# Side-chain swaps in a minibinder against aspartate kinase

The target was aspartate kinase from Pseudomonadota, possibly a single domain of it.

Target sequence: MAGAAGRRLSGETDLVTLIAAMRPVLHAARYRFETGHAAPPDAFAIIHEDEATTIIAPAPDGNWARISLSVHSSLSAVGLSAAIAKALADRGISANIVAGYYHDHIFVQWDKRHEAMSALHILSETKS

Starting binder: MILRYEAEDAYATVYKDKGKWYVKVRPKDKKESFVMKFKSLKKAKEFVEVEYAGLFKLVKKEEV

The predicted pose of the binder on its target:
Amino acid sequence: MAGAAGRRLSGETDLVTLIAAMRPVLHAARYRFETGHAAPPDAFAIIHEDEATTIIAPAPDGNWARISLSVHSSLSAVGLSAAIAKALADRGISANIVAGYYHDHIFVQWDKRHEAMSALHILSETKS
Amino acid sequence: MILRYEAEDAYATVYKDKGKWYVKVRPKDKKESFVMKFKSLKKAKEFVEVEYAGLFKLVKKEEV
Repeated sequence: MAGAAGRRLSGETDLVTLIAAMRPVLHAARYRFETGHAAPPDAFAIIHEDEATTIIAPAPDGNWARISLSVHSSLSAVGLSAAIAKALADRGISANIVAGYYHDHIFVQWDKRHEAMSALHILSETKS
Repeated sequence: MILRYEAEDAYATVYKDKGKWYVKVRPKDKKESFVMKFKSLKKAKEFVEVEYAGLFKLVKKEEV
């Protein structure tokens, strides 16, 4: 039997529960999106596209911040990404959402990171 | 009581007003502040301490 971590395939699907429990965590590192480079060992994501490979990795001069949602959402869940994207878009914040197996990760422009954290908190309070 | 935190690029203040707890985050390089309401001191502290992954350090505690 899998432990608590092994329940990630069944993850939470109820939208109200997901929003109330999403608990965003702002990471300290700056990130950069690049193409055509060998991926560094600390790359966050490597995405093979027809044109080239996209690499998302920590970078001291990067212009992106990463916010991870602590909740484990099901890959089949409906609405969480839409709610997050809408809350950020209402404030003029571009959101680049990457769905990990365990958690969703949101990349926002570095100078918008504090406003994004506030927006996500307000979203979680209005649905709880 | 007022809790004052500092990170490299921002200040955060936890305070109580009219029975509710608030966090004010003020980026050092901007005039704009973000004020958020919380149901408890515990939740307000979790936002500053845990959700900011240790970036904020407590620098002053004021009794009011």

All structures and binding effects here were computed, and only experiments could confirm them.

## Trial 1. Valine 50 to arginine

Val50, in the binder's first helix, only grazed target Val25. With arginine in its place, the design ranked far lower than the starting sequence. The new side chain lay near target Arg23, so repulsion between positive charges was the likely cause. Binder Glu51 also lost contact with target Pro24.

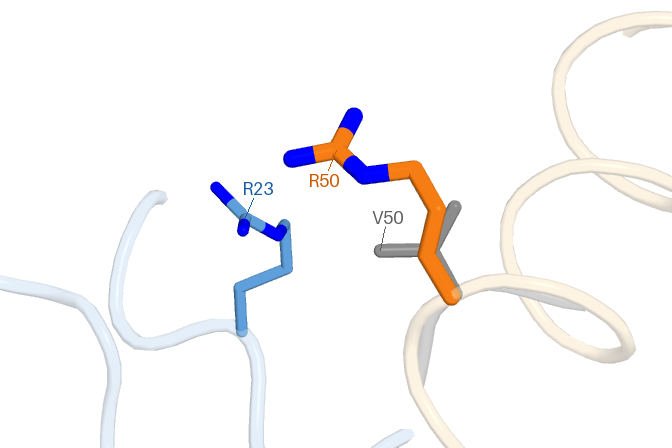
Valine 50 (gray) to arginine (orange), with target Arg23 in blue. The close-ups each come from a single predicted structure, whose polar contacts are dashed; some don't hold up in repeat predictions, and the text doesn't count them.

## Trial 2. Phenylalanine 34 to valine

On the binder's fourth strand, Phe34 rested against His114, Glu115 and Ser118 of a target helix. The swap to valine gave a poorer predicted binder. Valine reached only His114, and the lost coverage apparently outweighed a new salt bridge between binder Lys39 and target Glu125.

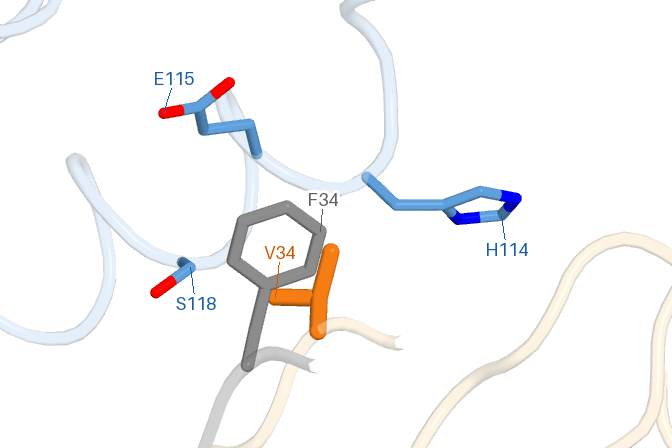
Phenylalanine 34 to valine, beside target His114, Glu115 and Ser118.

## Trial 3. Lysine 37 to arginine

Binder Lys37, also on the fourth strand, made a backbone hydrogen bond to target His121. Arginine left the ranking essentially unchanged and was not kept. The bond persisted, as expected for a contact that did not use the side chain.

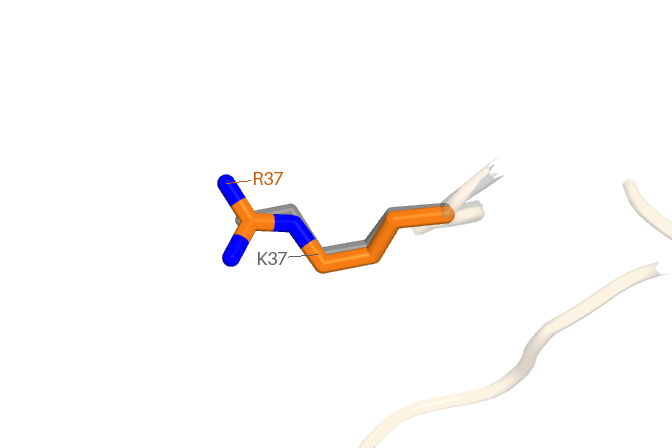
Lysine 37 to arginine, with no target residue close enough to draw.

## Trial 4. Lysine 39 to serine

From a binder loop, Lys39 brushed target Glu125 and Ser128. The serine version ranked about level with the running best, which stayed as it was. Serine made no lasting target contact, suggesting that the lysine had contributed little.

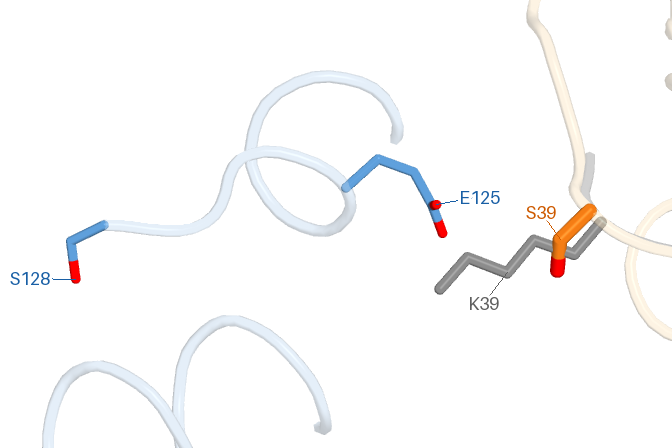
Lysine 39 to serine, with target Glu125 and Ser128.

## Trial 5. Phenylalanine 47 to isoleucine

Phe47, in the binder's first helix, leaned on target Met117. When it became isoleucine, the modelled interface deteriorated sharply. Ile47 touched target His121 instead, and the hydrogen bonds from binder Lys37 and Tyr52 to the target disappeared, although other contacts formed. The aromatic ring against methionine probably helped seat the surrounding interface.

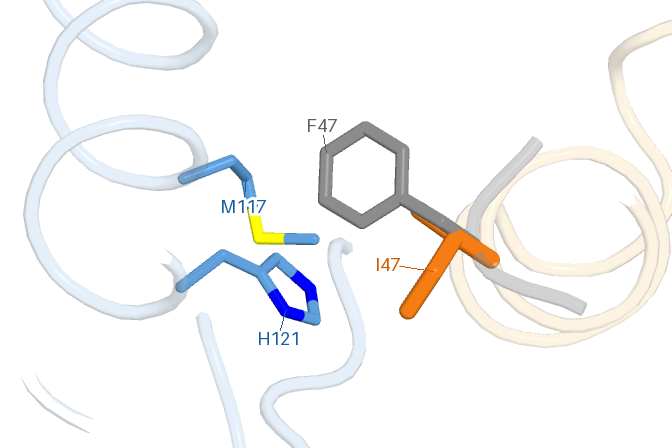
Phenylalanine 47 to isoleucine, near target Met117 and His121.

## Trial 6. Methionine 36 to glutamine

Met36, on the binder's fourth strand, lay against target Ser118 and His121. Glutamine ranked lower here, even though it kept those contacts and added a hydrogen bond to Ser118. That bond may not have repaid the cost of taking a polar amide out of water.

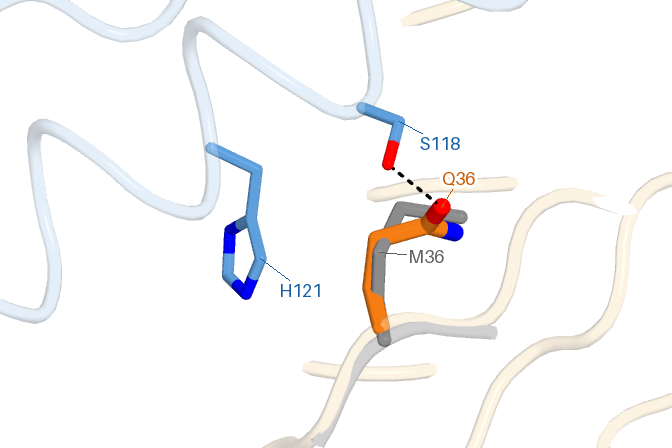
Methionine 36 to glutamine, with target Ser118 and His121.

## Trial 7. Tyrosine 52 to lysine

In the binder's first helix, Tyr52 nestled against target Leu26, His114 and Met117 and hydrogen-bonded to His114. Lysine made a much poorer predicted binder. It retained the hydrogen bond and the Met117 contact but no longer pressed against Leu26 or His114. A slender, charged chain seemed unable to fill this largely hydrophobic site as the ring had.

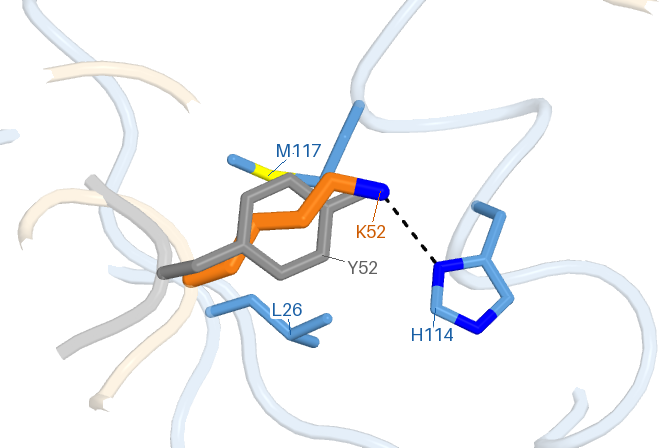
Tyrosine 52 to lysine, among target Leu26, His114 and Met117.

## Trial 8. Proline 27 to threonine

Pro27, on the binder's third strand, touched target His114. The design with threonine ranked far lower. Its placement on the target could not be predicted reliably, so there were no trustworthy contacts to explain the drop.

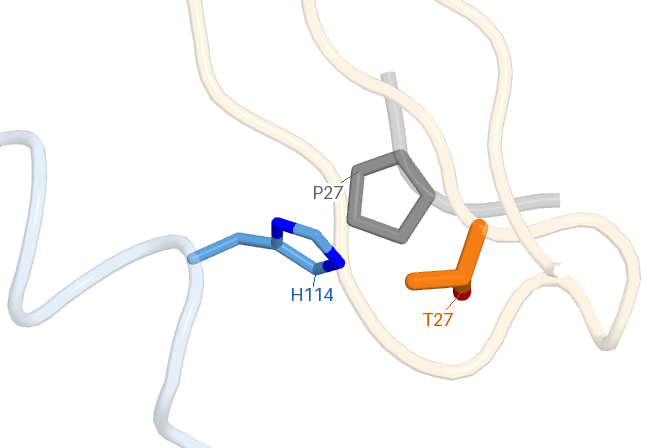
Proline 27 to threonine, with target His114.

## Trial 9. Proline 27 to glutamate

Binder Pro27, still resting on target His114, was next changed to glutamate. This design ranked higher and became the running best. Glu27 lay against the same histidine, so its contacts offered no clear reason for the gain, but proline was evidently not required.

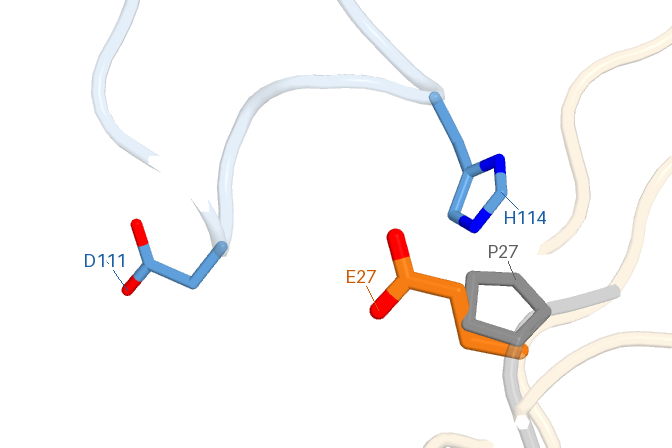
Proline 27 to glutamate, near target Asp111 and His114.

## Trial 10. Valine 50 to arginine

Binder Val50, in light contact with target Val25, again became arginine, now in the Glu27 design. The modelled interface deteriorated severely. Arg50 once more approached target Arg23, which lost a salt bridge with binder Glu46. Binder Glu27 gained one with target Arg113, but the repeated result pointed to charge repulsion as the larger effect.

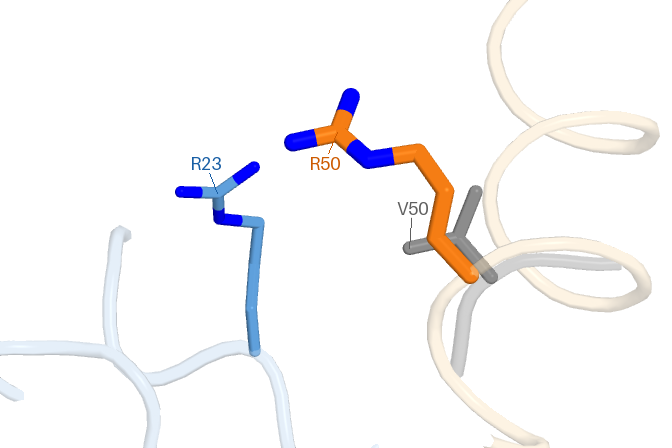
Valine 50 to arginine, beside target Arg23.

## Trial 11. Alanine 10 to aspartate

Ala10, on the binder's second strand, scarcely reached target His114. Aspartate ranked lower than the running best. It formed a salt bridge with target Arg113 and a hydrogen bond to His114, while neighbouring binder Asp9 lost those same interactions. The added acid appeared mainly to compete for partners that were already engaged.

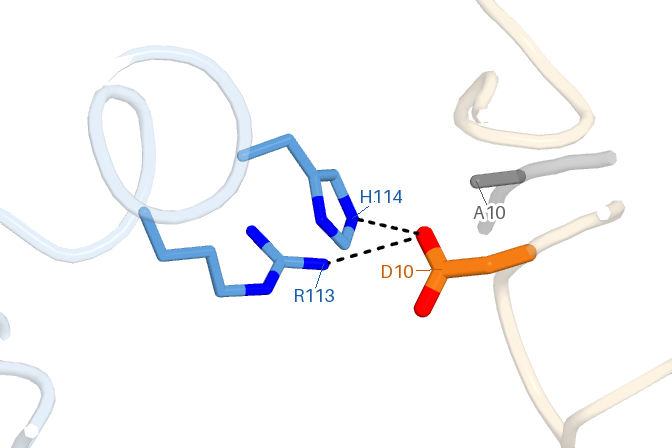
Alanine 10 to aspartate, with target Arg113 and His114.

## Trial 12. Phenylalanine 34 to isoleucine

Isoleucine replaced binder Phe34, which spanned target His114, Glu115 and Ser118. The result was a poorer predicted binder. Ile34 still met His114 and Glu115 but fell short of Ser118. As with valine, a branched hydrophobic group seemed to lack the reach of the flat ring.

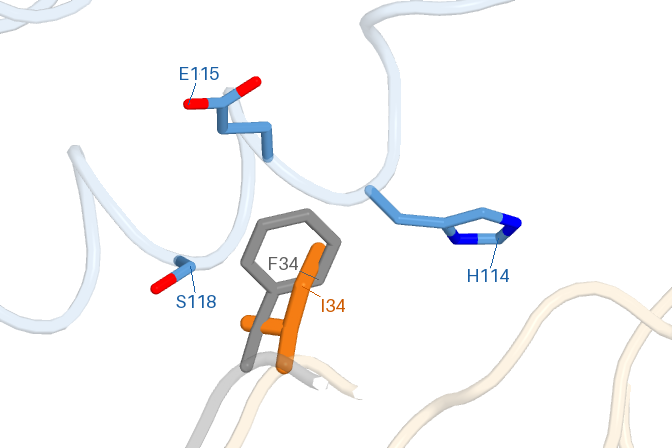
Phenylalanine 34 to isoleucine, alongside target His114, Glu115 and Ser118.

## Trial 13. Methionine 36 to threonine

Binder Met36, lying across target Ser118 and His121, was swapped for threonine. The design ranked much lower. Like glutamine, threonine touched both residues and hydrogen-bonded to Ser118. Being short as well as polar, it probably filled the space less well than methionine.

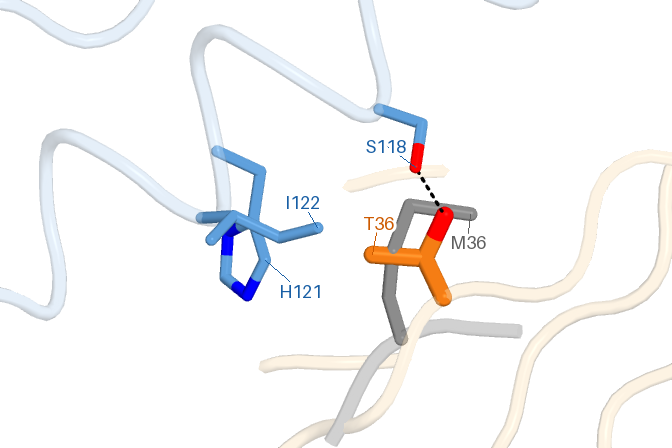
Methionine 36 to threonine, with target Ser118, His121 and Ile122.

## Trial 14. Methionine 36 to glycine

Glycine took the place of binder Met36 opposite target Ser118 and His121. The modelled interface deteriorated greatly. Without a side chain, the position had no consistent contact with the target, and glycine's flexibility may also have loosened the strand.

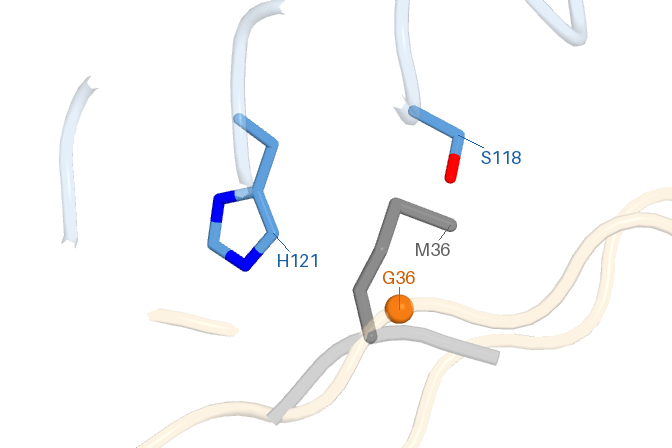
Methionine 36 to glycine, near target Ser118 and His121.

## Trial 15. Glutamate 51 to methionine

Glu51, in the binder's first helix, formed a salt bridge with target Arg23, touched target Pro24 and shared a backbone-to-backbone hydrogen bond with target Leu26. Methionine ranked about the same and was not carried forward. It kept the backbone bond and lay against Arg23 and Pro24, which may have offset the lost salt bridge.

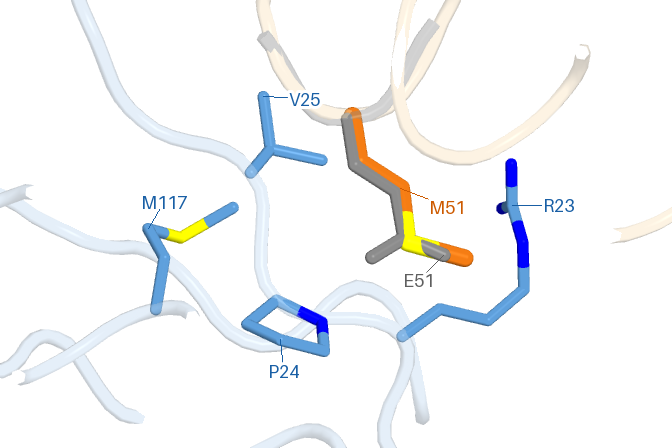
Glutamate 51 to methionine, with target Arg23, Pro24, Val25 and Met117.

## Trial 16. Phenylalanine 34 to lysine

Binder Phe34, covering target His114, Glu115 and Ser118, was changed to lysine. This was a far poorer predicted binder. Lys34 only skimmed Glu115 and Ser118, forming no salt bridge, and binder Val25 lost contact with target His114. Together with valine and isoleucine, this suggested that the site depended on broad nonpolar coverage.

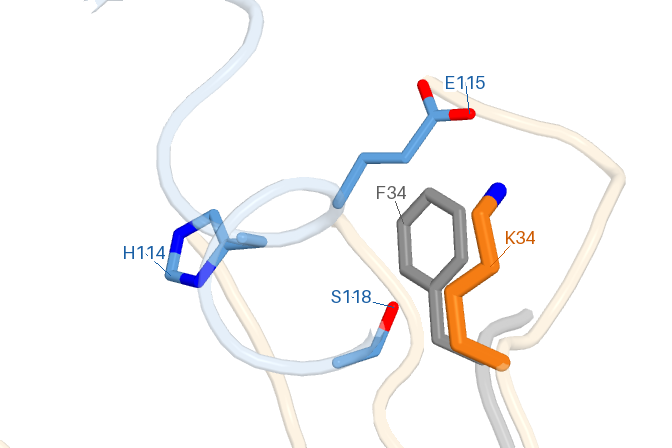
Phenylalanine 34 to lysine, beside target His114, Glu115 and Ser118.

## Trial 17. Leucine 55 to glutamine

Leu55, in a binder loop, sat against target Ala28. With glutamine the modelled interface improved, and the swap joined Glu27 in the running best. Gln55 kept the Ala28 contact and added a hydrogen bond to the backbone of target Leu26, which leucine's side chain could not make. That bond probably helped, though contacts also shifted elsewhere, including a new salt bridge from binder Glu27 to target Arg113.

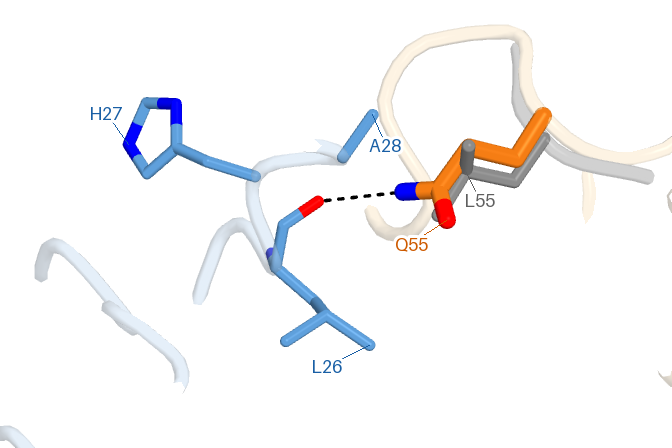
Leucine 55 to glutamine, with target Leu26, His27 and Ala28.

## Trial 18. Glutamate 27 to tyrosine

Binder Glu27 now paired with target Arg113 and rested on target His114. Tyrosine gave a better predicted binder, which became the running best. Tyr27 gave up the salt bridge, stayed against His114 and hydrogen-bonded to the backbone of target Asp111. Binder Asp9 regained a hydrogen bond to His114, and binder Ala10 settled against that histidine. The ring and hydroxyl plausibly gave a snugger fit around this end of the target helix.

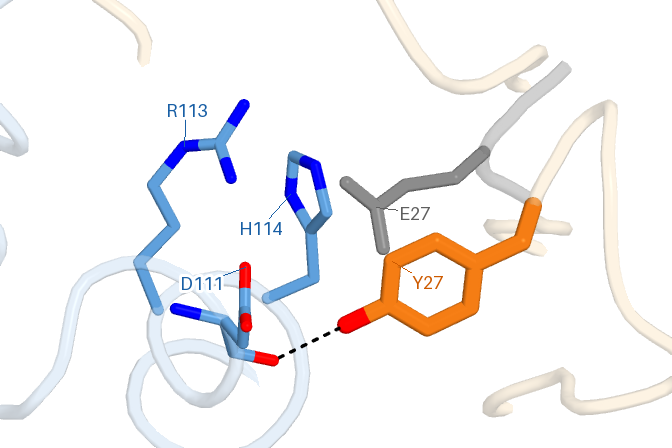
Glutamate 27 to tyrosine, near target Asp111, Arg113 and His114.

## Trial 19. Lysine 37 to glutamate

This swap reversed the charge of binder Lys37, whose backbone bonded to target His121. The ranking hardly moved, and the running best kept lysine. Glu37 made the same bond, as arginine had, so side-chain charge seemed unimportant here.

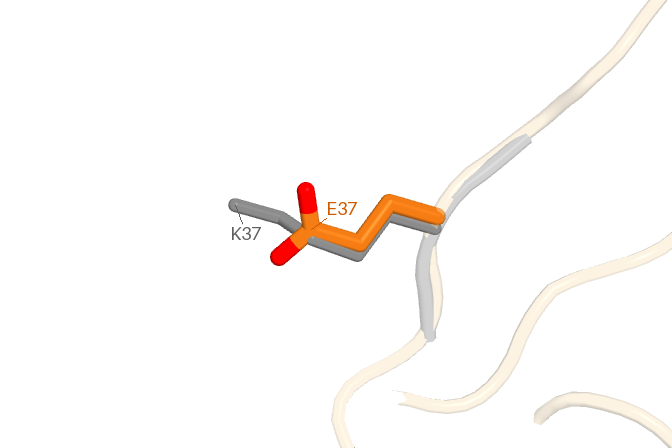
Lysine 37 to glutamate, with no target residue near enough to show.

## The final design

The overall best carried proline 27 to tyrosine, reached by way of glutamate, and leucine 55 to glutamine. It ranked far higher than the starting design, and its interface was predicted with confidence.

Final binder: MILRYEAEDAYATVYKDKGKWYVKVRYKDKKESFVMKFKSLKKAKEFVEVEYAGQFKLVKKEEV

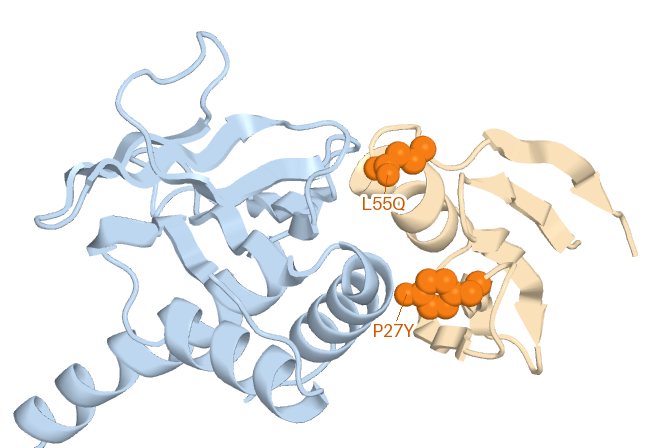
The whole final complex, with the target pale blue, the binder pale orange and the changed side chains, Tyr27 and Gln55, as orange spheres.

## What this target wants from a binder

The predictions favored large aromatic or nonpolar side chains along the target helix from His114 to His121. Binder Phe34, Met36, Phe47 and Tyr52 carried this surface, and every replacement tried for them ranked lower.

Around that core, the models favored side chains that preserved close contact while hydrogen-bonding to the target backbone: tyrosine at binder position 27 for target Asp111, and glutamine at 55 for target Leu26. Binder positions 37 and 51, which bonded through their own backbones, tolerated the swaps tried, as did the peripheral position 39.

The binder changes to avoid, by these predictions, were smaller or more polar residues in the core even when they offered a hydrogen bond, threonine at 27, an acid at 10 competing with Asp9, and a positive charge at 50 beside target Arg23.